# Editing a nanobody against a bacterial putative C-factor

The target was a putative C-factor from bacteria: MQSLEEENVFTQFLINALGPLKIVKAFLPSLNTNAKLVFLTSKMGSVGDNNSGAYYGYRASKAALNAIAVSLARDLSPKGISVGIFHPGMVATQMTGGQGIPTIESARGLIERIESLNLNNSGKFFHQNGEELPW

The starting nanobody, numbered sequentially along its chain, was: QVQLQESGGGLVQAGGSLRLSCAASGSLSGSAAMGWYRQAPGKQRELVAVISEAMLLYADSVKGRFTISRDNAKNTVYLQMDSLRPEDTAVYYCNAIDFGDEPTEYWGQGTQVTVSS

Predicted structure:
């Protein structure tokens, strides 16, 4: 709680939730049937998986993204547009202090998830490795 | 003011690969999207792919053959084009939309991709 800043939380919601919704609004008229819409979410946005707490803004913004993406999956299904909601894995970056999987492994997993994405599995929450994640 | 610079176009044999790059000069917000359009001669410009911090979008026409990615450190977006076909021949344009008070759209000059049979 000591590091909680309202500006940081607003920024996280802007980037992770409102931004994607604005992007969909802007590009939706240009989409045709069988287009694929992919949201890069996080396991940290899973309420059911949250055992460690903290990260209030990040967790909340990714949960909001999940909710937005599920609504879009339902609303866009009649247009033949499938929606992927994918956690890329904990990717080894400067942000993670080098912990996690290589970026190439995450990228390959995401490609596999995108290739298998269709209307039948639209709106489900998946890890890049194929595991279905809890909300 | 943002300027977009495409590179990586050229002539390639059918079945081959190319990687397009788009470097953005200037500041884009964290909510901005960047992407690629293409326009073949005599055809309308069509969306290919879009990337932002939290989403990817692929048009049906690329059918899992193209991959969009970005390098935040270089402020650059890439389009990896595999299994290229003659019908992918087009001018490829980088595009960015930055969402401030009003959405502001930026376009690159385009880079020609020609796929020979």
């Amino acid at each position: 709680m000591q590091s909680l800043e309202e500006e940081n939380v607003f920024t996280q919601f802007l980037i992770n939730a409102l931004g994607p919704l604005k992007i969909v609004k802007a590009f939706l008229p240009s989409l045709n049937t069988n287009a694929k819409l992919v949201f890069l979410t996080s396991k940290m946005g899973s309420v059911g998986d949250n055992n460690s707490g903290a990260y209030y803004g990040y967790r909340a913004s990714k949960a909001a993204l999940n909710a937005i993406a599920v609504s879009l999956a339902r609303d866009l299904s009649p247009k033949g547009i499938s929606v992927g909601i994918f956690h890329p894995g904990m990717v080894a970056t400067q942000m993670t202090g080098g912990q996690g999987i290589p970026t190439i492994e995450s990228a390959r997993g995401l490609i596999e998830r995108i290739e298998s994405l269709n209307l039948n599995n639209s709106g489900k929450f998946f890890h890049q490795n194929g595991e279905e994640l809890p909300w | 003011q943002v300027q977009l610079q495409e590179s990586g176009g050229g002539l390639v044999q059918a079945g081959g690969s190319l990687r397009l790059s788009c470097a953005a000069s200037g500041s884009l917000s964290g909510s901005a999207a960047m992407g690629w359009y293409r326009q073949a001669p005599g055809k309308q410009r069509e969306l290919v792919a879009v990337i932002s911090e939290a989403m990817l979008l692929y048009a049906d026409s690329v059918k899992g053959r193209f991959t969009i990615s970005r390098d935040n450190a270089k402020n650059t977006v890439y389009l990896q084009m595999d299994s290229l076909r003659p019908e992918d021949t087009a001018v490829y344009y980088c595009n960015a939309i930055d969402f401030g008070d009003e959405p502001t759209e930026y376009w690159g000059q385009g880079t020609q991709v020609t796929v020979s049979s």

All structures and binding outcomes described here were computed, and none was measured.

## Y58Q

For the Y58Q mutant, the interface was predicted to bind about as well as that of the starting design, which remained the parent sequence. Y58, in CDR2, made a main-chain hydrogen bond with target strand residue K36 and rested against target I114. Glutamine kept the hydrogen bond and gave up I114, suggesting that the ring contributed little.

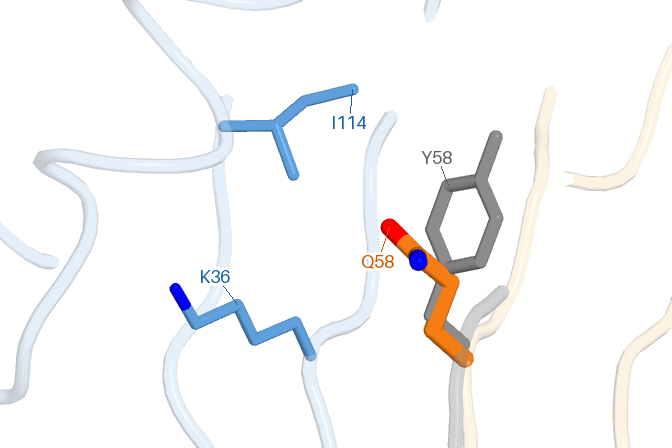
Y58Q is shown with the old side chain in gray, the new one in orange, and target K36 and I114 in blue. Throughout, dashed lines are the polar contacts of just the one model drawn; the text follows the consensus of the predictions, so the two can differ.

## A33V

Under A33V, predicted affinity for the target fell sharply, and the edit was dropped. The CDR1 alanine had sat against I23 on a target helix. With valine, the nanobody could not be placed reliably, so there were no new contacts to read. A likely explanation is that a space suited to a methyl group could not take a branched side chain.

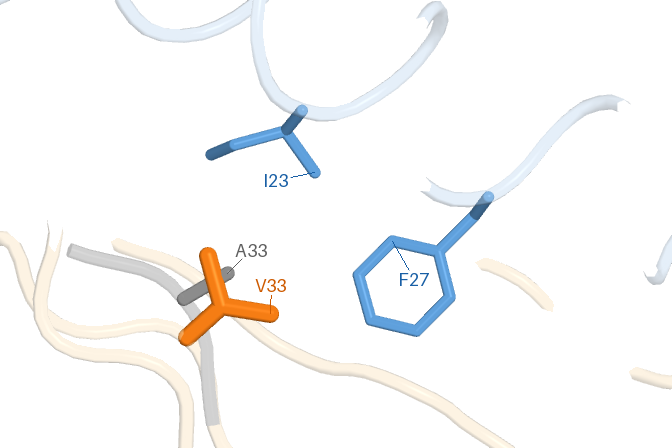
A33V is shown with target I23 and F27.

## V50F

Checked in silico, V50F looked like a large downgrade, so valine stayed. Both side chains at this CDR2 position touched target F27. In the mutant, binder L57 also reached F27 and binder K63 met target K36. Those extra contacts may reflect an interface shifting to accommodate an oversized ring.

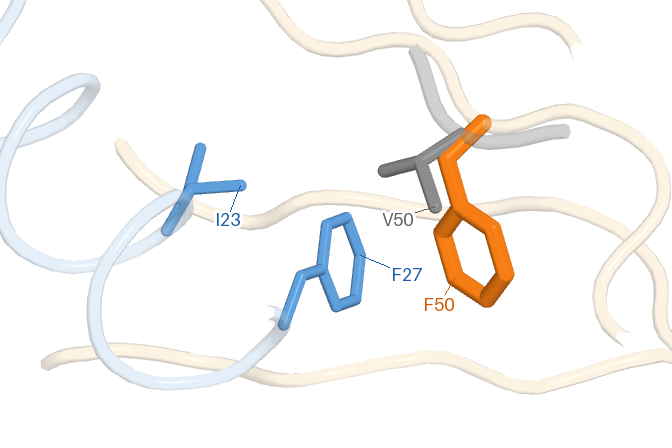
V50F is shown beside target I23 and F27.

## A54T

For the A54T mutant, the interface was predicted to bind better, and the edit entered the parent sequence. Threonine preserved this CDR2 position's main-chain hydrogen bond with target L40 and added a contact with target P20. Farther away, binder K63 gained a hydrogen bond to the backbone of target N34 and a contact with target K36. The slightly larger side chain probably filled spare room between the target's strand and helix, though the K63 contacts may also have helped.

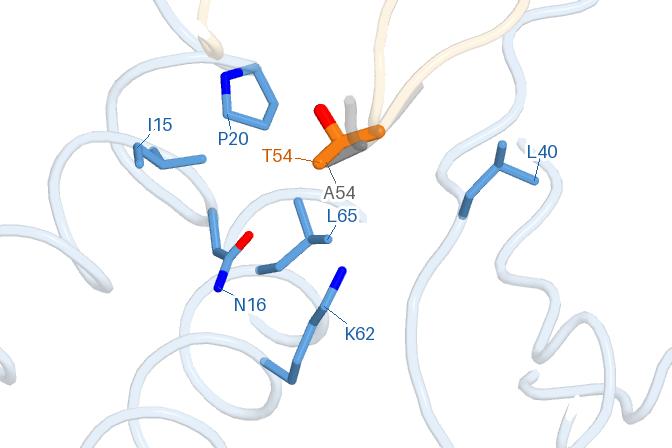
A54T is shown among target I15, N16, P20, L40, K62 and L65.

## L57I

Under L57I, modelled affinity went up, and isoleucine was carried forward. The CDR2 leucine had touched target L31 and L37, whereas isoleucine touched target F27 and L37. The residues are equal in size and both nonpolar, so shape was the likely cause. Branching at the beta carbon may have fitted this hydrophobic patch better, and it also tends to favor the extended backbone needed for strand pairing.

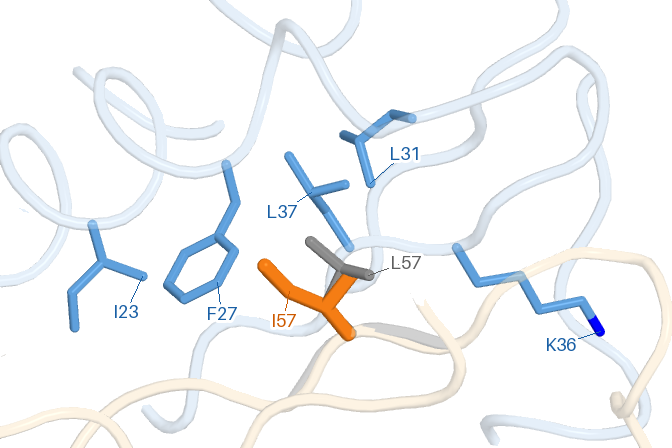
L57I is shown with target I23, F27, L31, K36 and L37.

## F99N

In silico, F99N looked like a major step down and was rejected. The CDR3 phenylalanine had covered K22, I23 and A26 on the target helix, but asparagine reached only K22. A short polar amide presumably could not replace the broad nonpolar surface that the ring laid over I23 and A26.

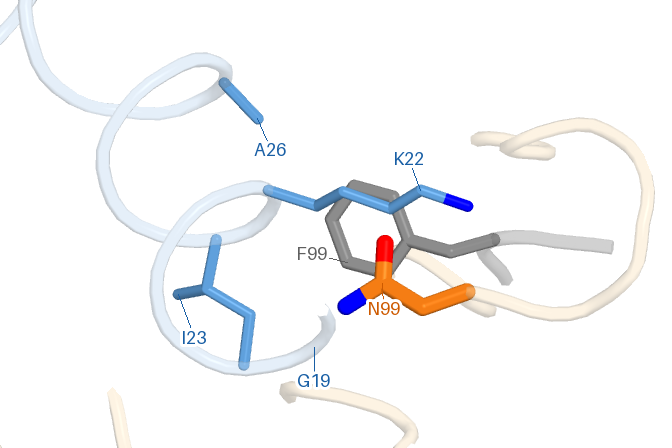
F99N is shown with target G19, K22, I23 and A26.

## M55V

The M55V mutant was predicted to bind much like the parent sequence, which kept its methionine. From CDR2, M55 reached between the target's helix and strand to touch P20, I23, V24, L37 and F39. Valine held on to P20, I23 and F39 but fell short of V24 and L37. Either that extra reach was worth little, or valine's preference for a strand conformation offset its loss.

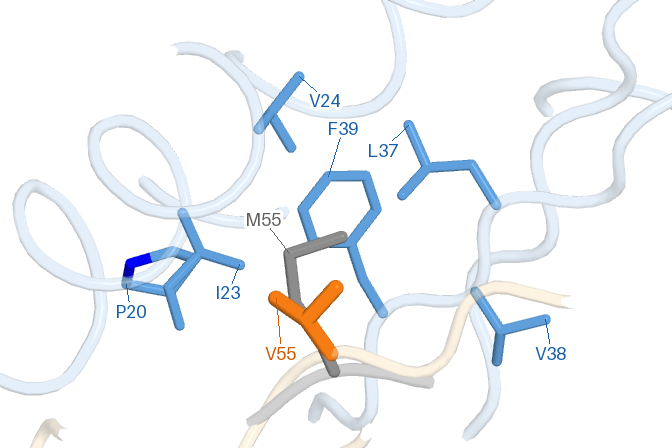
M55V is shown among target P20, I23, V24, L37, V38 and F39.

## S31L

Under S31L, computed affinity rose, and the edit joined A54T and L57I in the parent sequence. The CDR1 serine had only grazed target I23. Leucine instead settled against target L14 and I15, farther along the helical surface. The gain probably came from covering hydrophobic side chains that a small polar residue was poorly equipped to reach.

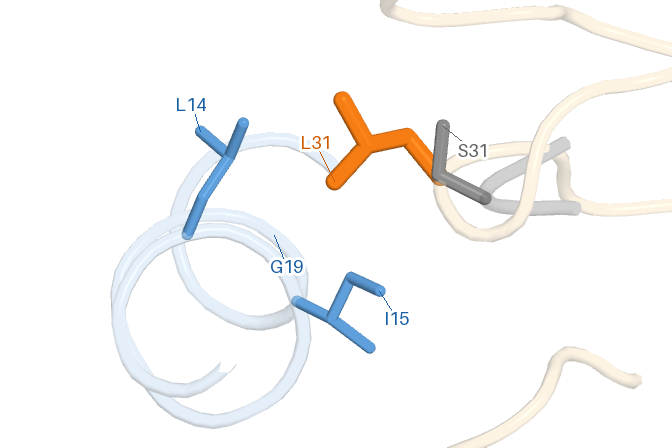
S31L is shown with target L14, I15 and G19.

## S52D

Checked computationally, S52D looked like a severe downgrade, and serine was retained. This CDR2 serine lay just within reach of target I23. Aspartate made fuller contact with it, while binder L31 lost target I15 and binder M55 lost target L37. Pressing a carboxylate against a hydrocarbon side chain likely cost it its hydration with nothing in return, and it seems to have disturbed the neighboring fit too.

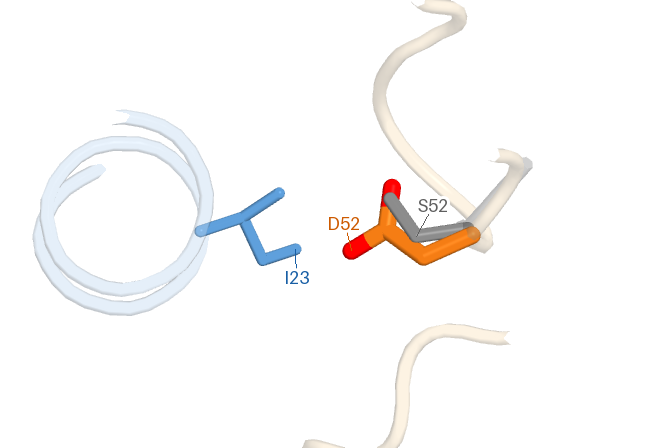
S52D is shown beside target I23.

## G30A

For the G30A mutant, predicted binding was essentially unchanged, so the parent sequence stood. The CDR1 glycine had brushed target I15, and alanine made a definite contact with it. The added methyl group apparently buried too little surface to matter.

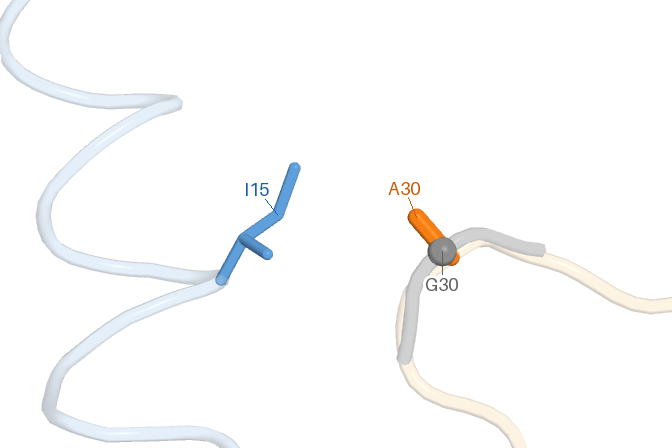
G30A is shown beside target I15.

## G30L

Under G30L, expected affinity held steady, and glycine again stayed. Leucine also turned the marginal approach to target I15 into a real contact, but found no other partner. Binder L31 already lay against I15, so more hydrophobic bulk may have had little left to cover.

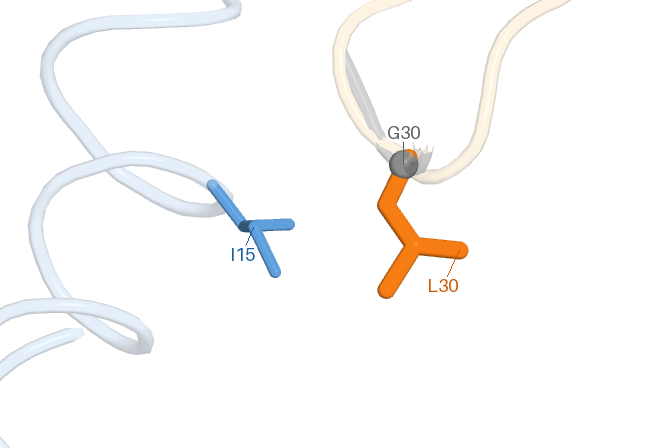
G30L is shown with target I15.

## G30D

In silico, G30D looked like a wash and was not adopted. Aspartate, too, touched target I15 more fully than glycine had. With small, bulky and charged residues all faring alike, binder position 30 probably lay at the rim of the interface, where a side chain could touch the target and still remain largely in water.

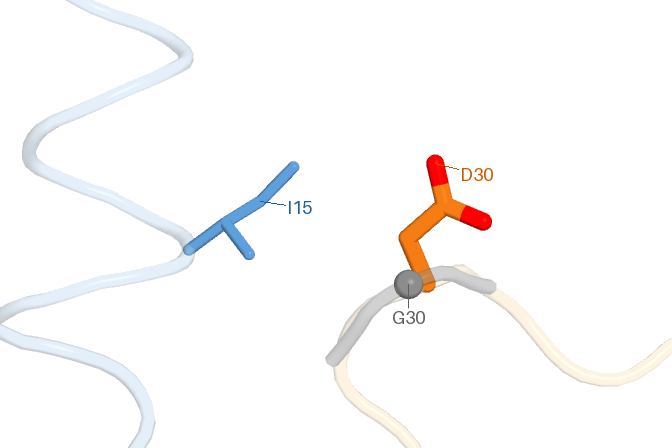
G30D is shown next to target I15.

## A33Y

The A33Y mutant was predicted to bind far worse and was discarded. Tyrosine kept alanine's contact with target I23 and added target F27, while binder L56 picked up target L40. Elsewhere, however, binder L47, I57 and T67 lost their respective contacts with target S30, L31 and I111. The ring may have wedged the two surfaces apart. Together with A33V, this suggested that the position had very little room beyond a methyl group.

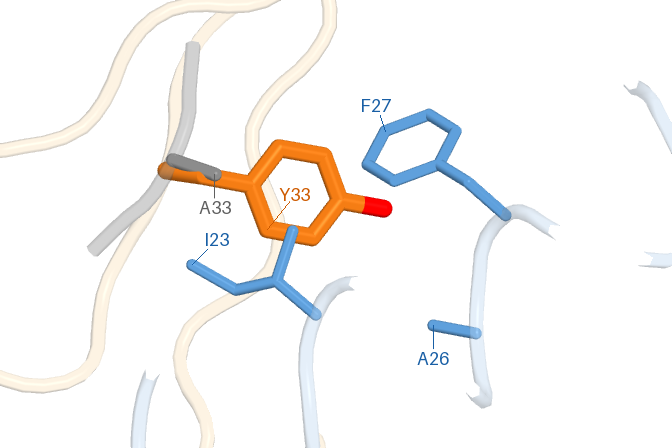
A33Y is shown with target I23, A26 and F27.

## L31I

Under L31I, predicted affinity stayed about level, and the parent sequence kept its CDR1 leucine. Isoleucine preserved the contacts with target L14 and I15 and added target G19, while binder T54 gained target N16. Covering L14 and I15 seemed to be what counted, and either isomer could do it.

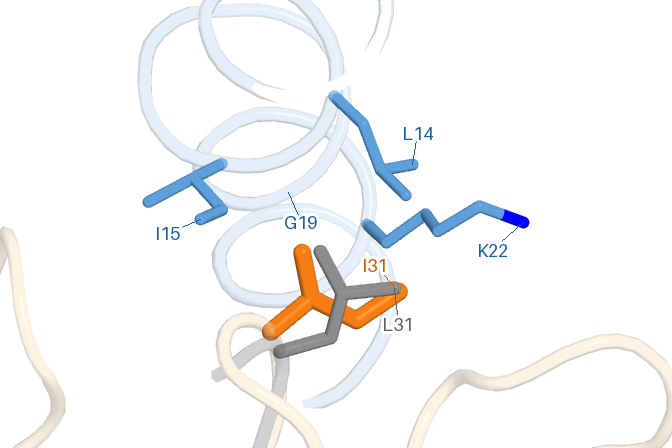
The binder's L31I edit is shown with target L14, I15, G19 and K22.

## N95D

Checked in silico, N95D made no clear difference and was left out. At this CDR3 position, asparagine and aspartate both only skimmed target F27. Unlike in S52D, the new carboxylate did not press against a hydrophobic residue of the target, which may be why it was tolerated.

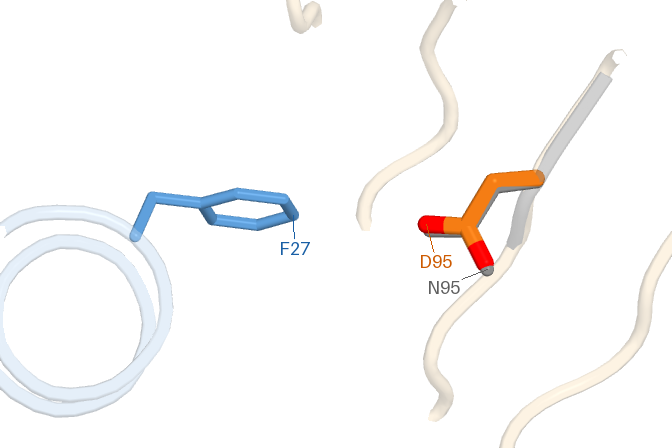
N95D is shown near target F27.

## I57E

For the I57E mutant, modelled binding was much weaker, so isoleucine remained. In the parent sequence at this stage, binder I57 nestled among target F27, L31 and L37. The glutamate mutant gave no trustworthy arrangement of the complex, leaving its contacts unknown. The probable cause was the cost of burying a charge in that nonpolar cluster.

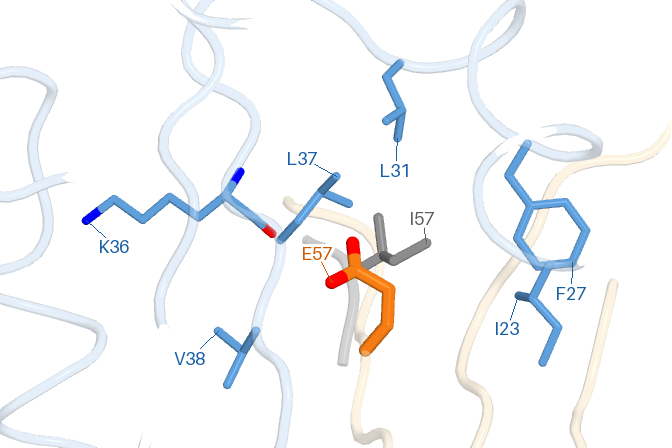
I57E is shown with target I23, F27, L31, K36, L37 and V38.

## M55W

Under M55W, computed affinity dropped steeply, and the edit was not kept. The flexible methionine had threaded among target P20, I23, V24, L37 and F39, whereas no dependable binding geometry emerged with tryptophan. Since the smaller valine had been tolerated, the simplest reading is that the rigid indole was too large for the pocket.

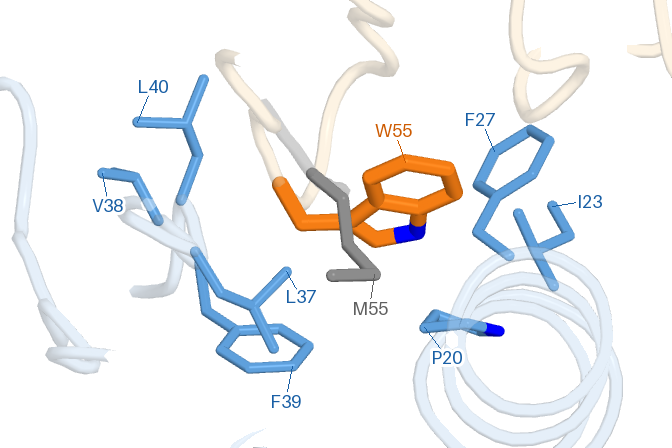
M55W is shown among target P20, I23, F27, L37, V38, F39 and L40.

## The final design: S31L, A54T and L57I

The best design carried S31L, A54T and L57I. It was predicted to bind far better than the starting nanobody, and its interface was modelled with confidence.

Its sequence was: QVQLQESGGGLVQAGGSLRLSCAASGSLSGLAAMGWYRQAPGKQRELVAVISETMLIYADSVKGRFTISRDNAKNTVYLQMDSLRPEDTAVYYCNAIDFGDEPTEYWGQGTQVTVSS

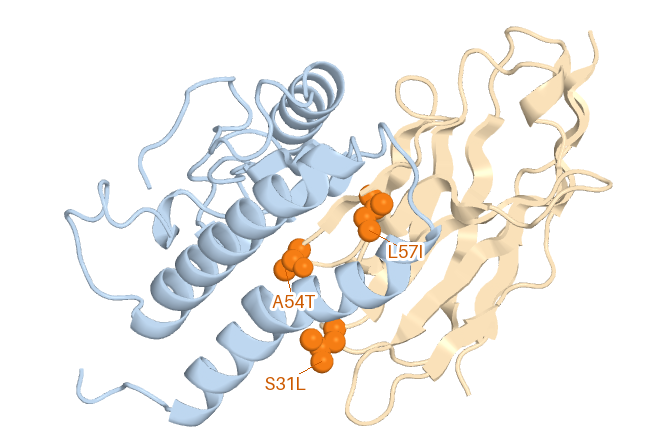
The final complex is shown with the target in pale blue, the binder in pale orange, and the side chains from S31L, A54T and L57I as orange spheres.

## What this target wants from a binder

The predictions favored a binder that paired CDR2 with the target's strand and covered the adjacent helical surface with nonpolar side chains. Binder T54, L56 and Y58 made main-chain hydrogen bonds with target L40, V38 and K36, respectively. Along this stretch, threonine was preferred to alanine at 54, and isoleucine to leucine at 57. Position 55 accepted methionine or valine, and the ring at 58 could give way to glutamine.

On the helical surface, the predictions favored leucine or isoleucine at binder position 31, against target L14 and I15, and phenylalanine at 99, over target K22, I23 and A26. Binder Y37, L47, V50 and I97 surrounded target F27, although only V50 among them was tested. Compact residues did best in the middle of this face, with alanine at 33, valine at 50 and serine at 52.

The predictions argued against extra bulk at binder positions 33, 50 and 55, negative charge at 52 and 57, and a small polar replacement at 99. The edits tried at 30 and 95 made little difference. Added contacts alone were a poor guide, since the predicted gains came from modest changes in size or shape that appeared to fit the target's hydrophobic surface without crowding it.